Target, a DUF952 domain-containing protein from Hyphomicrobiales: MNATIYKIVPALLWQEARRTGAFAGAPVDLADGFIHFSTGDQVVETAARHFEGQDDLLLVAVDATALGDKLVYEPSRGGALFPHLYAPLPLEAVLWEKPLPLRPDGQHSFPELAP

Starting binder, a nanobody: QVQLVESGGGLVQAGGSLRLSCAASGNTYNIYRMGWYRQTPGSQRELVATIYASSFGSAGNTNYVDSVKGRFTISGDNAKNTVYLQMSSLKPEDTAVYYCNLLRRVGAGLNFDMYWGQGTQVTVSS

This is the structural model for those sequences.
């Protein structure tokens, strides 16, 4: 069971969550009807597949145990189970936010991740 | 506000079949999606199958976890606000508590009410 889950988000988009106390979802989350997260084992691939070459990103670590029963694991790309939240993310559940720097090769430099 | 009543669980030998039912009652306006999730001790609750309310009574927008594709079928009865999970070719790995789930849209954005049944045990013996 994964106690920590991760969201990659543009820093500018995250500023609204800081003002309001809740992250309402990125455009893809709103289109799909839930907030997409990755586990520690998934998030490096998430960055490579969906955020390659993008700068000004944050990595947001979230306490999955604080999210209750609206957090469920469901198939997503490739058939693997990913954490999906059927609610806005309350910032009280955020453990930390860190820059996710872009390297010259187009990949991102990750801090230490929990499993 | 919404009550979900599951039925149809039980003990079955590997290779057998079961049909789960989940009836929704109460304030059932604006149902967006219903589905089945399952859980074993020590794990998170994981999707088995979902069906969008627009697809009740027809072949429609459904989703399945890969491990059950070809063996399980979700369907809905719009007149009864009921979904079914037909489970065939059951394996010991399918042993779990199966929970009915209902999402009801209550506003713009990610504003859903989510409801869970109490769960029904499915046990598949080898």
């Amino acid at each position: 069971m994964n106690a920590t889950i991760y969201k990659i988000v543009p820093a500018l988009l995250w500023q609204e969550a800081r003002r309001t106390g809740a992250f309402a979802g990125a455009p893809v989350d709103l289109a799909d009807g839930f907030i997409h997260f990755s586990t520690g084992d998934q998030v490096v691939e998430t960055a490579a597949r969906h955020f390659e070459g993008q700068d000004d990103l944050l990595l947001v670590a979230v306490d999955a145990t604080a999210l209750g029963d609206k957090l469920v694991y469901e198939p997503s790309r490739g058939g693997a189970l990913f954490p999906h939240l059927y609610a806005p993310l309350p910032l009280e559940a955020v453990l930390w936010e860190k820059p996710l720097p872009l390297r010259p090769d187009g990949q991102h430099s990750f801090p230490e991740l929990a499993p | 506000q919404v009550q979900l009543v599951e039925s149809g669980g039980g003990l079955v030998q590997a290779g057998g079949s079961l049909r789960l039912s989940c009836a929704a009652s109460g304030n059932t306006y604006n149902i967006y999606r219903m589905g089945w999730y399952r859980q074993t001790p020590g794990s998170q609750r994981e999707l088995v199958a979902t069906i969008y309310a627009s697809s009740f009574g027809s072949a429609g927008n459904t989703n399945y976890v890969d491990s059950v594709k070809g063996r399980f079928t979700i369907s809905g009865d719009n007149a009864k606000n009921t979904v079914y999970l037909q489970m065939s070719s059951l394996k010991p790995e399918d042993t779990a508590v199966y929970y009915c789930n209902l999402l009801r849209r209550v506003g713009a954005g990610l504003n859903f009410d989510m409801y869970w049944g109490q769960g029904t045990q499915v046990t598949v013996s080898s």

Residues are numbered sequentially along each chain, not by an antibody scheme. All structures and outcomes here were computed, and none was measured.

The site spanned the target's Asp69 to Pro75, Tyr86 and Ala87, and a largely nonpolar patch from Leu30 to Ile35. The binder's framework lay along the first stretch, while Arg33 in CDR1 made a salt bridge with the target's Glu74 and a hydrogen bond to its Tyr86. From CDR3, Leu103 and Met114 rested on Tyr86, and Leu110 covered the nonpolar patch. Each round applied swaps to the template, meaning the best design so far.

## Round 1: Met114Leu

Met114Leu fell far behind the template in predicted binding. The methionine had lain against the target's Lys70 and Tyr86, and the variant had no reliable bound structure. Leucine is also hydrophobic, but shorter and branched, so this spot may need methionine's slim, flexible chain.

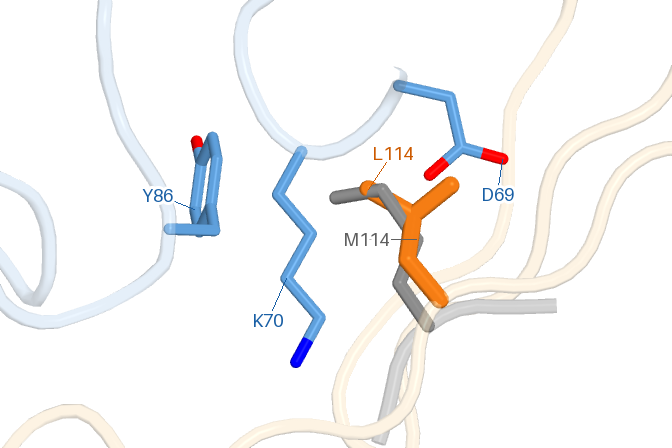
Met114Leu near the target's Asp69, Lys70 and Tyr86, with the old side chain gray, the new one orange and target residues blue. Only one of the repeated predictions is pictured each time, with dashes for its possible hydrogen bonds; the text follows the consensus of the predictions, so the two can differ.

## Round 2: Tyr32Ile and Leu103Ile

Tyr32Ile with Leu103Ile probably lowered affinity sharply, according to the model. The binder's Tyr32 had no lasting hold on the target, whereas Leu103 had touched the target's Tyr86. Isoleucine branches closer to the backbone and might meet that ring poorly, but the variant could not be placed reliably, and either swap could have been responsible.

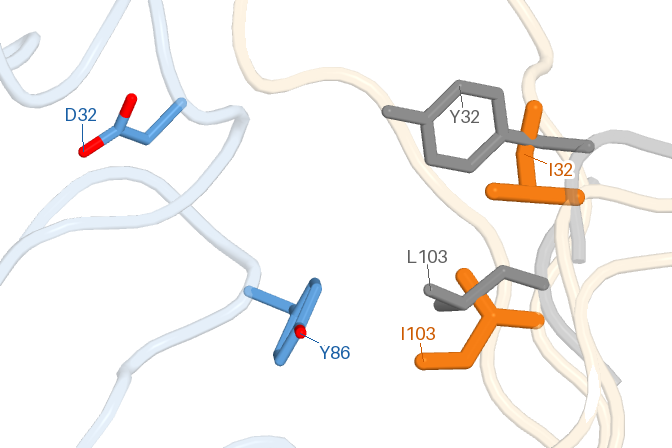
Leu103Ile and Tyr32Ile with the target's Asp32 and Tyr86.

## Round 3: Arg33Asp and Met114Asp

Arg33Asp with Met114Asp made a much poorer predicted binder, with no dependable docking. One aspartate put a negative charge where arginine had paired with the target's acidic Glu74. The other replaced methionine's nonpolar contact with Lys70 and Tyr86. Both are plausible liabilities, though their effects were not separated.

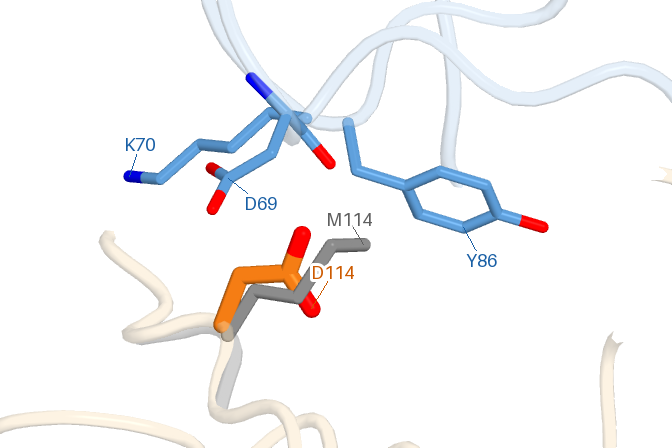
Met114Asp, overlaid on the earlier pose, near the target's Asp69, Lys70 and Tyr86.

## Round 4: Leu103Ile and Gly109Ser

Predicted binding was greatly reduced by Leu103Ile with Gly109Ser. The binder's Gly109 had only grazed the target's Leu30, but glycine permits backbone turns that other residues resist. Serine may have strained the loop, or isoleucine may have disturbed the contact with Tyr86. No trustworthy complex emerged to settle it.

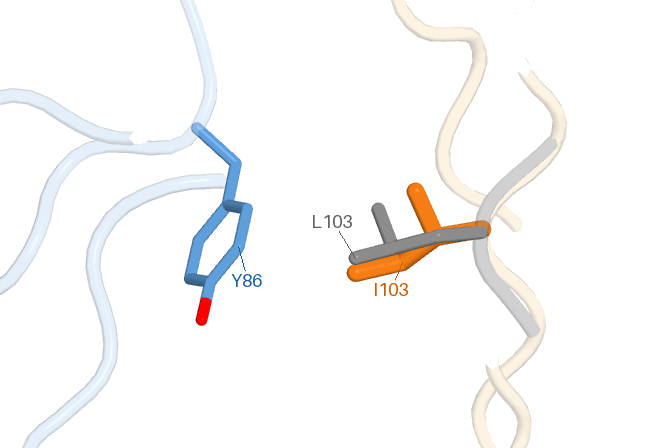
Leu103Ile beside the target's Tyr86.

## Round 5: Leu103Phe and Gly109Leu

With Leu103Phe and Gly109Leu introduced, computed affinity fell steeply. Both added hydrophobic bulk, at positions that had met the target's Tyr86 and Leu30 respectively. Such bulk helps only where there is room, and the uncertain binding mode left it unclear whether either fitted.

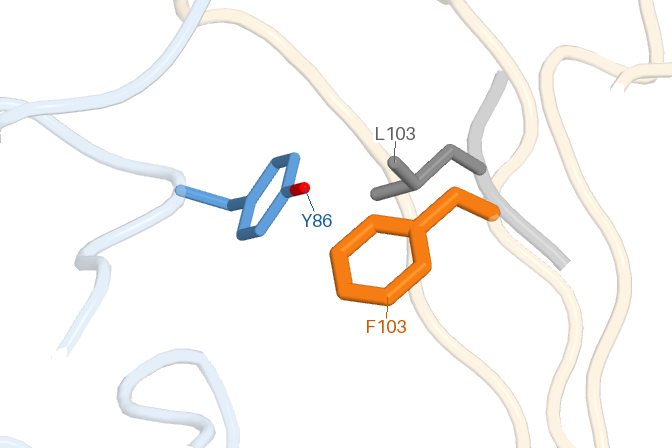
Leu103Phe beside the target's Tyr86.

## Round 6: Leu103Ile and Gly109Arg

Leu103Ile with Gly109Arg badly underperformed the template in the predictions, again without a convincing complex. A long, charged arginine replaced the glycine beside the target's nonpolar Leu30. Every variant carrying Leu103Ile had now fared poorly, casting suspicion on its fit against Tyr86, although it was never tried alone.

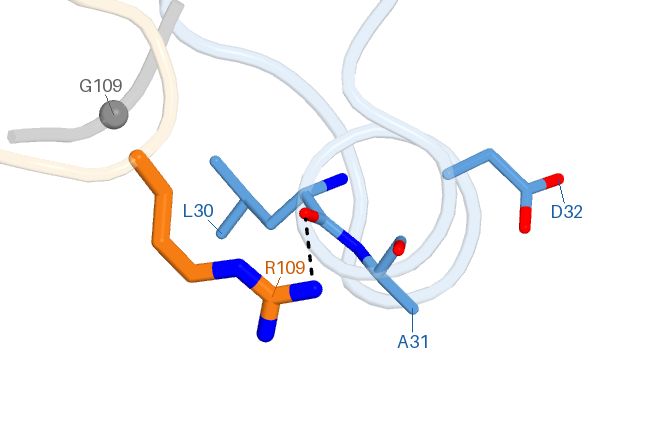
Gly109Arg near the target's Leu30, Ala31 and Asp32.

## Round 7: Leu110Ile

Per the model, Leu110Ile probably boosted affinity, and it entered the template. Leucine had contacted the target's Leu30, Gly33, Phe34, Ile35 and Ala87. Isoleucine kept these and also reached Asp29 and Tyr86, while the binder's Phe112 newly settled against Tyr86. With size and hydrophobicity unchanged, the gain likely came from a shape that matched the patch more closely.

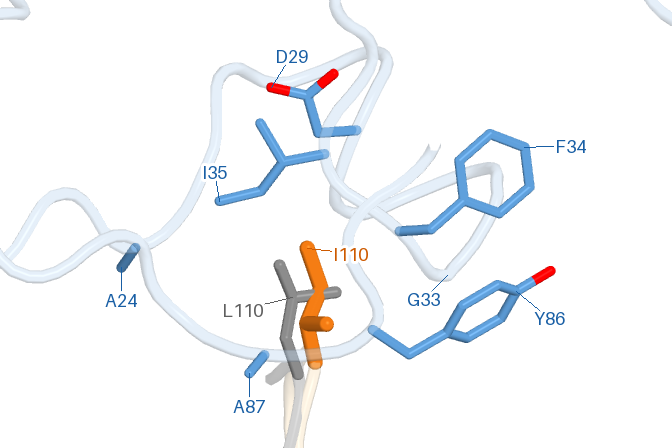
Leu110Ile among the target's Ala24, Asp29, Gly33, Phe34, Ile35, Tyr86 and Ala87.

## Round 8: Leu103Trp

Relative to the new template, Leu103Trp gave a far weaker predicted binder that could not be docked with confidence. As a lone swap, it showed that position 103 itself was sensitive. Leucine had shared the target's Tyr86 with several binder side chains, and tryptophan's large, rigid ring system may not have fitted among them.

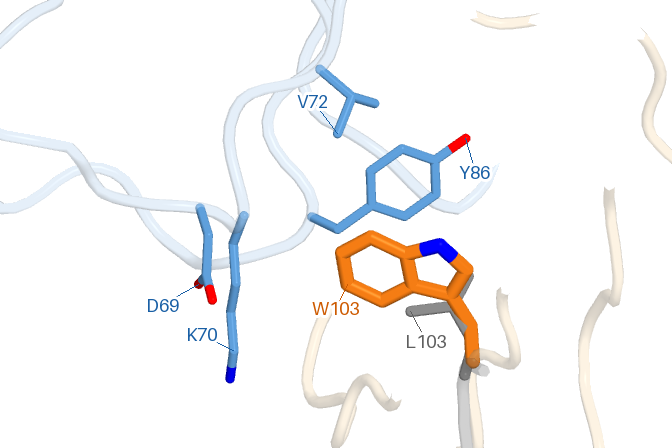
Leu103Trp near the target's Asp69, Lys70, Val72 and Tyr86.

## Round 9: Arg33His

Arg33His greatly reduced modelled binding and left the complex uncertain. Arginine had linked the target's Glu74 and Tyr86 through its salt bridge and hydrogen bond. Histidine is shorter and mostly uncharged at neutral pH, so it probably could not maintain both.

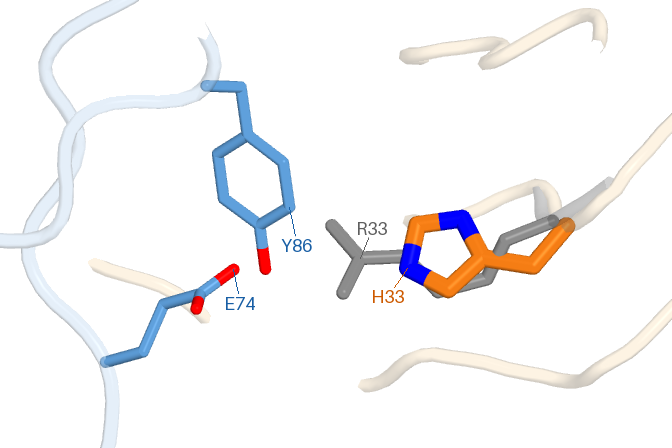
Arg33His, overlaid on the earlier pose, with the target's Glu74 and Tyr86.

## Round 10: Tyr32Glu and Tyr52Glu

With Tyr32Glu and Tyr52Glu introduced, predicted affinity rose, and both were carried forward. Neither binder position, in CDR1 and CDR2 respectively, touched the target consistently before or after. Arg33, however, now leaned on the target's Tyr86 as well as hydrogen bonding to it. The glutamates may have acted indirectly, but the contacts do not show how, or which mattered.

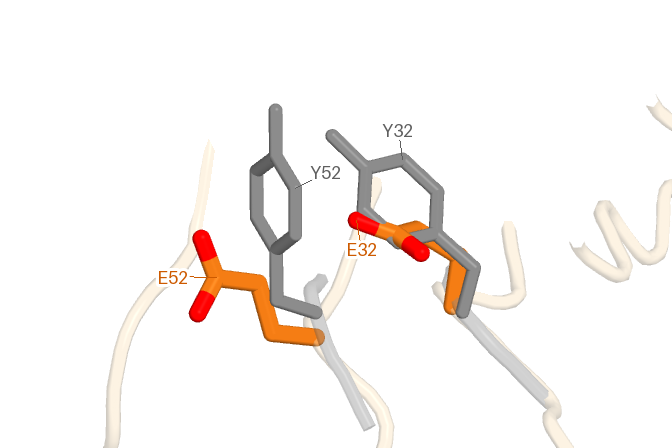
Tyr32Glu and Tyr52Glu, with no target residue close enough to draw.

## Round 11: Arg33Leu

Arg33Leu trailed the updated template by a wide predicted margin, with no credible bound arrangement. Leucine might mimic arginine's packing on the target's Tyr86, but its side chain can neither hydrogen bond nor pair with Glu74. Like histidine's result, this suggested that the long reach and positive charge mattered.

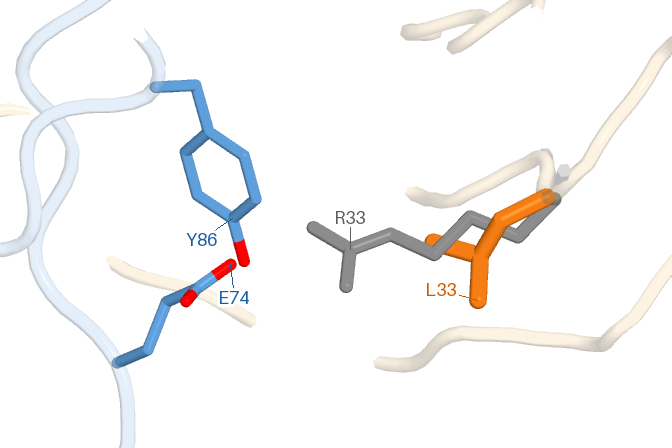
Arg33Leu, overlaid on the earlier pose, with the target's Glu74 and Tyr86.

## Round 12: Ile110Phe and Met114Tyr

The model indicated that Ile110Phe with Met114Tyr probably cost a great deal of affinity. Aromatic rings replaced the isoleucine on the target's nonpolar patch and the methionine against Lys70. Both old side chains had touched Tyr86, so crowding there is conceivable, but no reliable structure pointed to either swap.

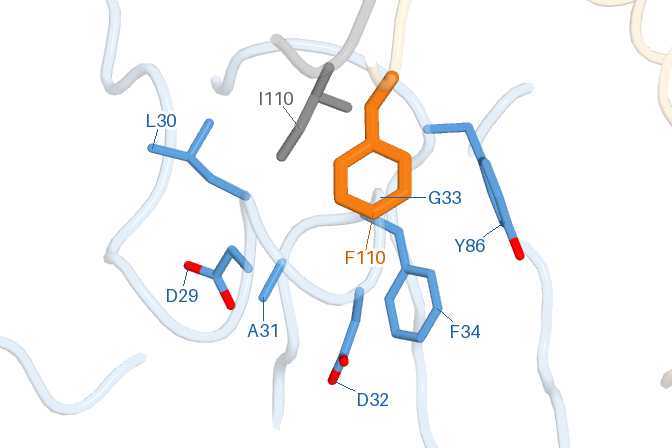
Ile110Phe, overlaid on the earlier pose, near the target's Asp29 to Phe34 and Tyr86.

## Round 13: Leu103Phe and Ile110Arg

Leu103Phe with Ile110Arg made a much poorer binder in the model. Phe103 still met the target's Tyr86. Arg110 hydrogen bonded to the backbone of the target's Leu30 and Ala31 and touched Ala31 and Gly33, but gave up Asp29, Phe34, Ile35, Tyr86 and Ala87. The binder's Arg33 and Phe112 stopped packing on Tyr86, and Phe112 lost its backbone hydrogen bond to the target's Lys70. The new polar bonds apparently could not offset these losses, to which either swap may have contributed.

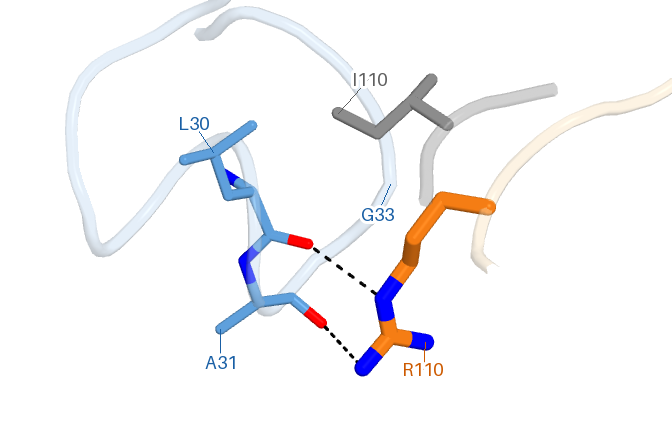
Ile110Arg with the target's Leu30, Ala31 and Gly33, the old binder overlaid on the new pose.

## Round 14: Arg33Leu and Leu103Asn

Computed binding was far lower for Arg33Leu with Leu103Asn, and the docking was unresolved. Arg33Leu, which removed the salt bridge to the target's Glu74, had already done comparable harm alone. Little could therefore be learned about placing a polar asparagine against Tyr86.

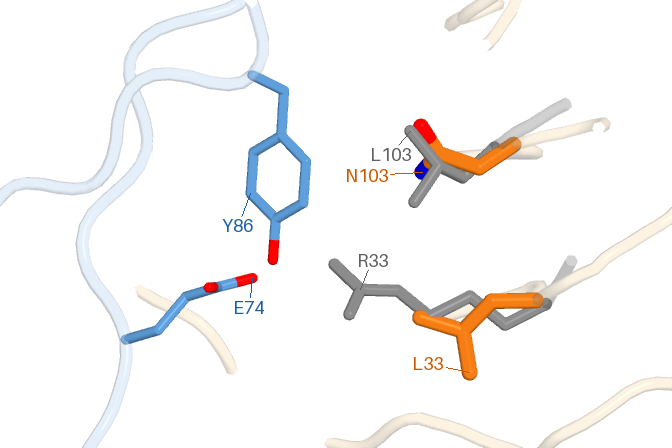
Arg33Leu and Leu103Asn, overlaid on the earlier pose, with the target's Glu74 and Tyr86.

## Round 15: Leu103Ala and Phe112Ser

With Leu103Ala and Phe112Ser introduced, predicted affinity dropped sharply and no clear binding mode remained. Both shrank side chains that had covered the target's Tyr86. Serine could in principle keep the backbone hydrogen bond to Lys70, so lost nonpolar contact, from either swap or both, seems the likelier cause.

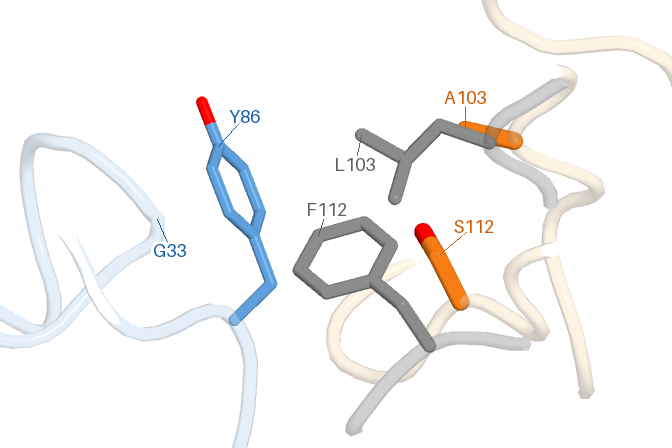
Phe112Ser and Leu103Ala, overlaid on the earlier pose, with the target's Gly33 and Tyr86.

## Round 16: Leu103Thr

Leu103Thr ranked far below the template in predicted binding and yielded no dependable complex. Threonine is shorter and more polar than leucine, and branches early like isoleucine. Since the much larger tryptophan had also fared badly alone, the space beside the target's Tyr86 seemed to suit leucine's particular size and shape.

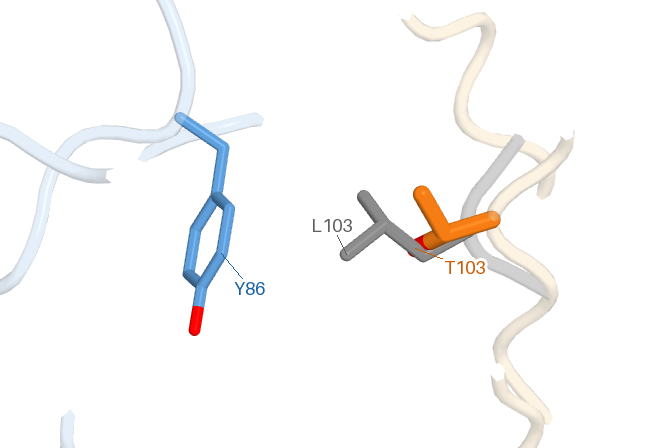
Leu103Thr, overlaid on the earlier pose, beside the target's Tyr86.

## The final design

The best design came from round 10 and carried Tyr32Glu, Tyr52Glu and Leu110Ile. It was predicted to bind far better than the start, with a confidently modelled interface.

Final sequence: QVQLVESGGGLVQAGGSLRLSCAASGNTYNIERMGWYRQTPGSQRELVATIEASSFGSAGNTNYVDSVKGRFTISGDNAKNTVYLQMSSLKPEDTAVYYCNLLRRVGAGINFDMYWGQGTQVTVSS

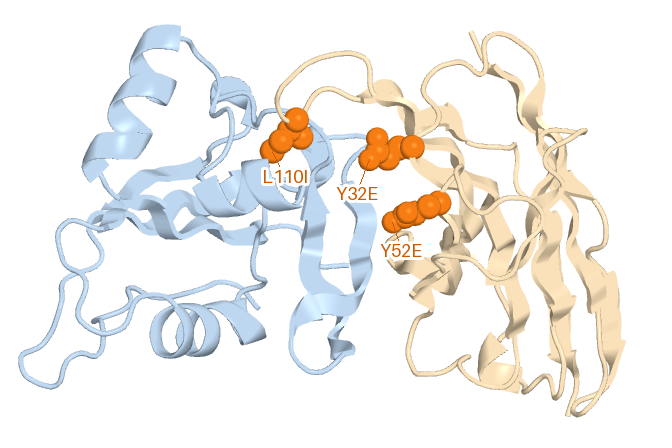
The final complex, with the target pale blue, the binder pale orange and side chains that differ from the start as orange spheres.

## What this target wants

The predictions favor a binder that surrounds the target's Tyr86 with closely fitted side chains. Arginine at binder position 33 supplies the reach and charge to engage Glu74 as well. Leucine suits 103, flexible methionine suits 114, and isoleucine at 110 best covers the patch around the target's Phe34 and Ile35. Phe112 and Gly109 are worth keeping, though each was changed only alongside another swap. Glutamates at 32 and 52 are favored as a pair, without direct contact.

The binder's framework carries the rest of the modelled interface and was never varied. Tyr37 hydrogen bonds to the target's Glu74, Arg45 and Leu47 pair backbone to backbone with its Tyr73, and Trp116 lies on its Asp69 and Val72.

The predictions argue against removing the charge at 33, changing the bulk at 103, or trading nonpolar packing at 110 for polar bonds. Even a conservative swap near Tyr86 calls for care, because shape appears to matter there as much as hydrophobicity.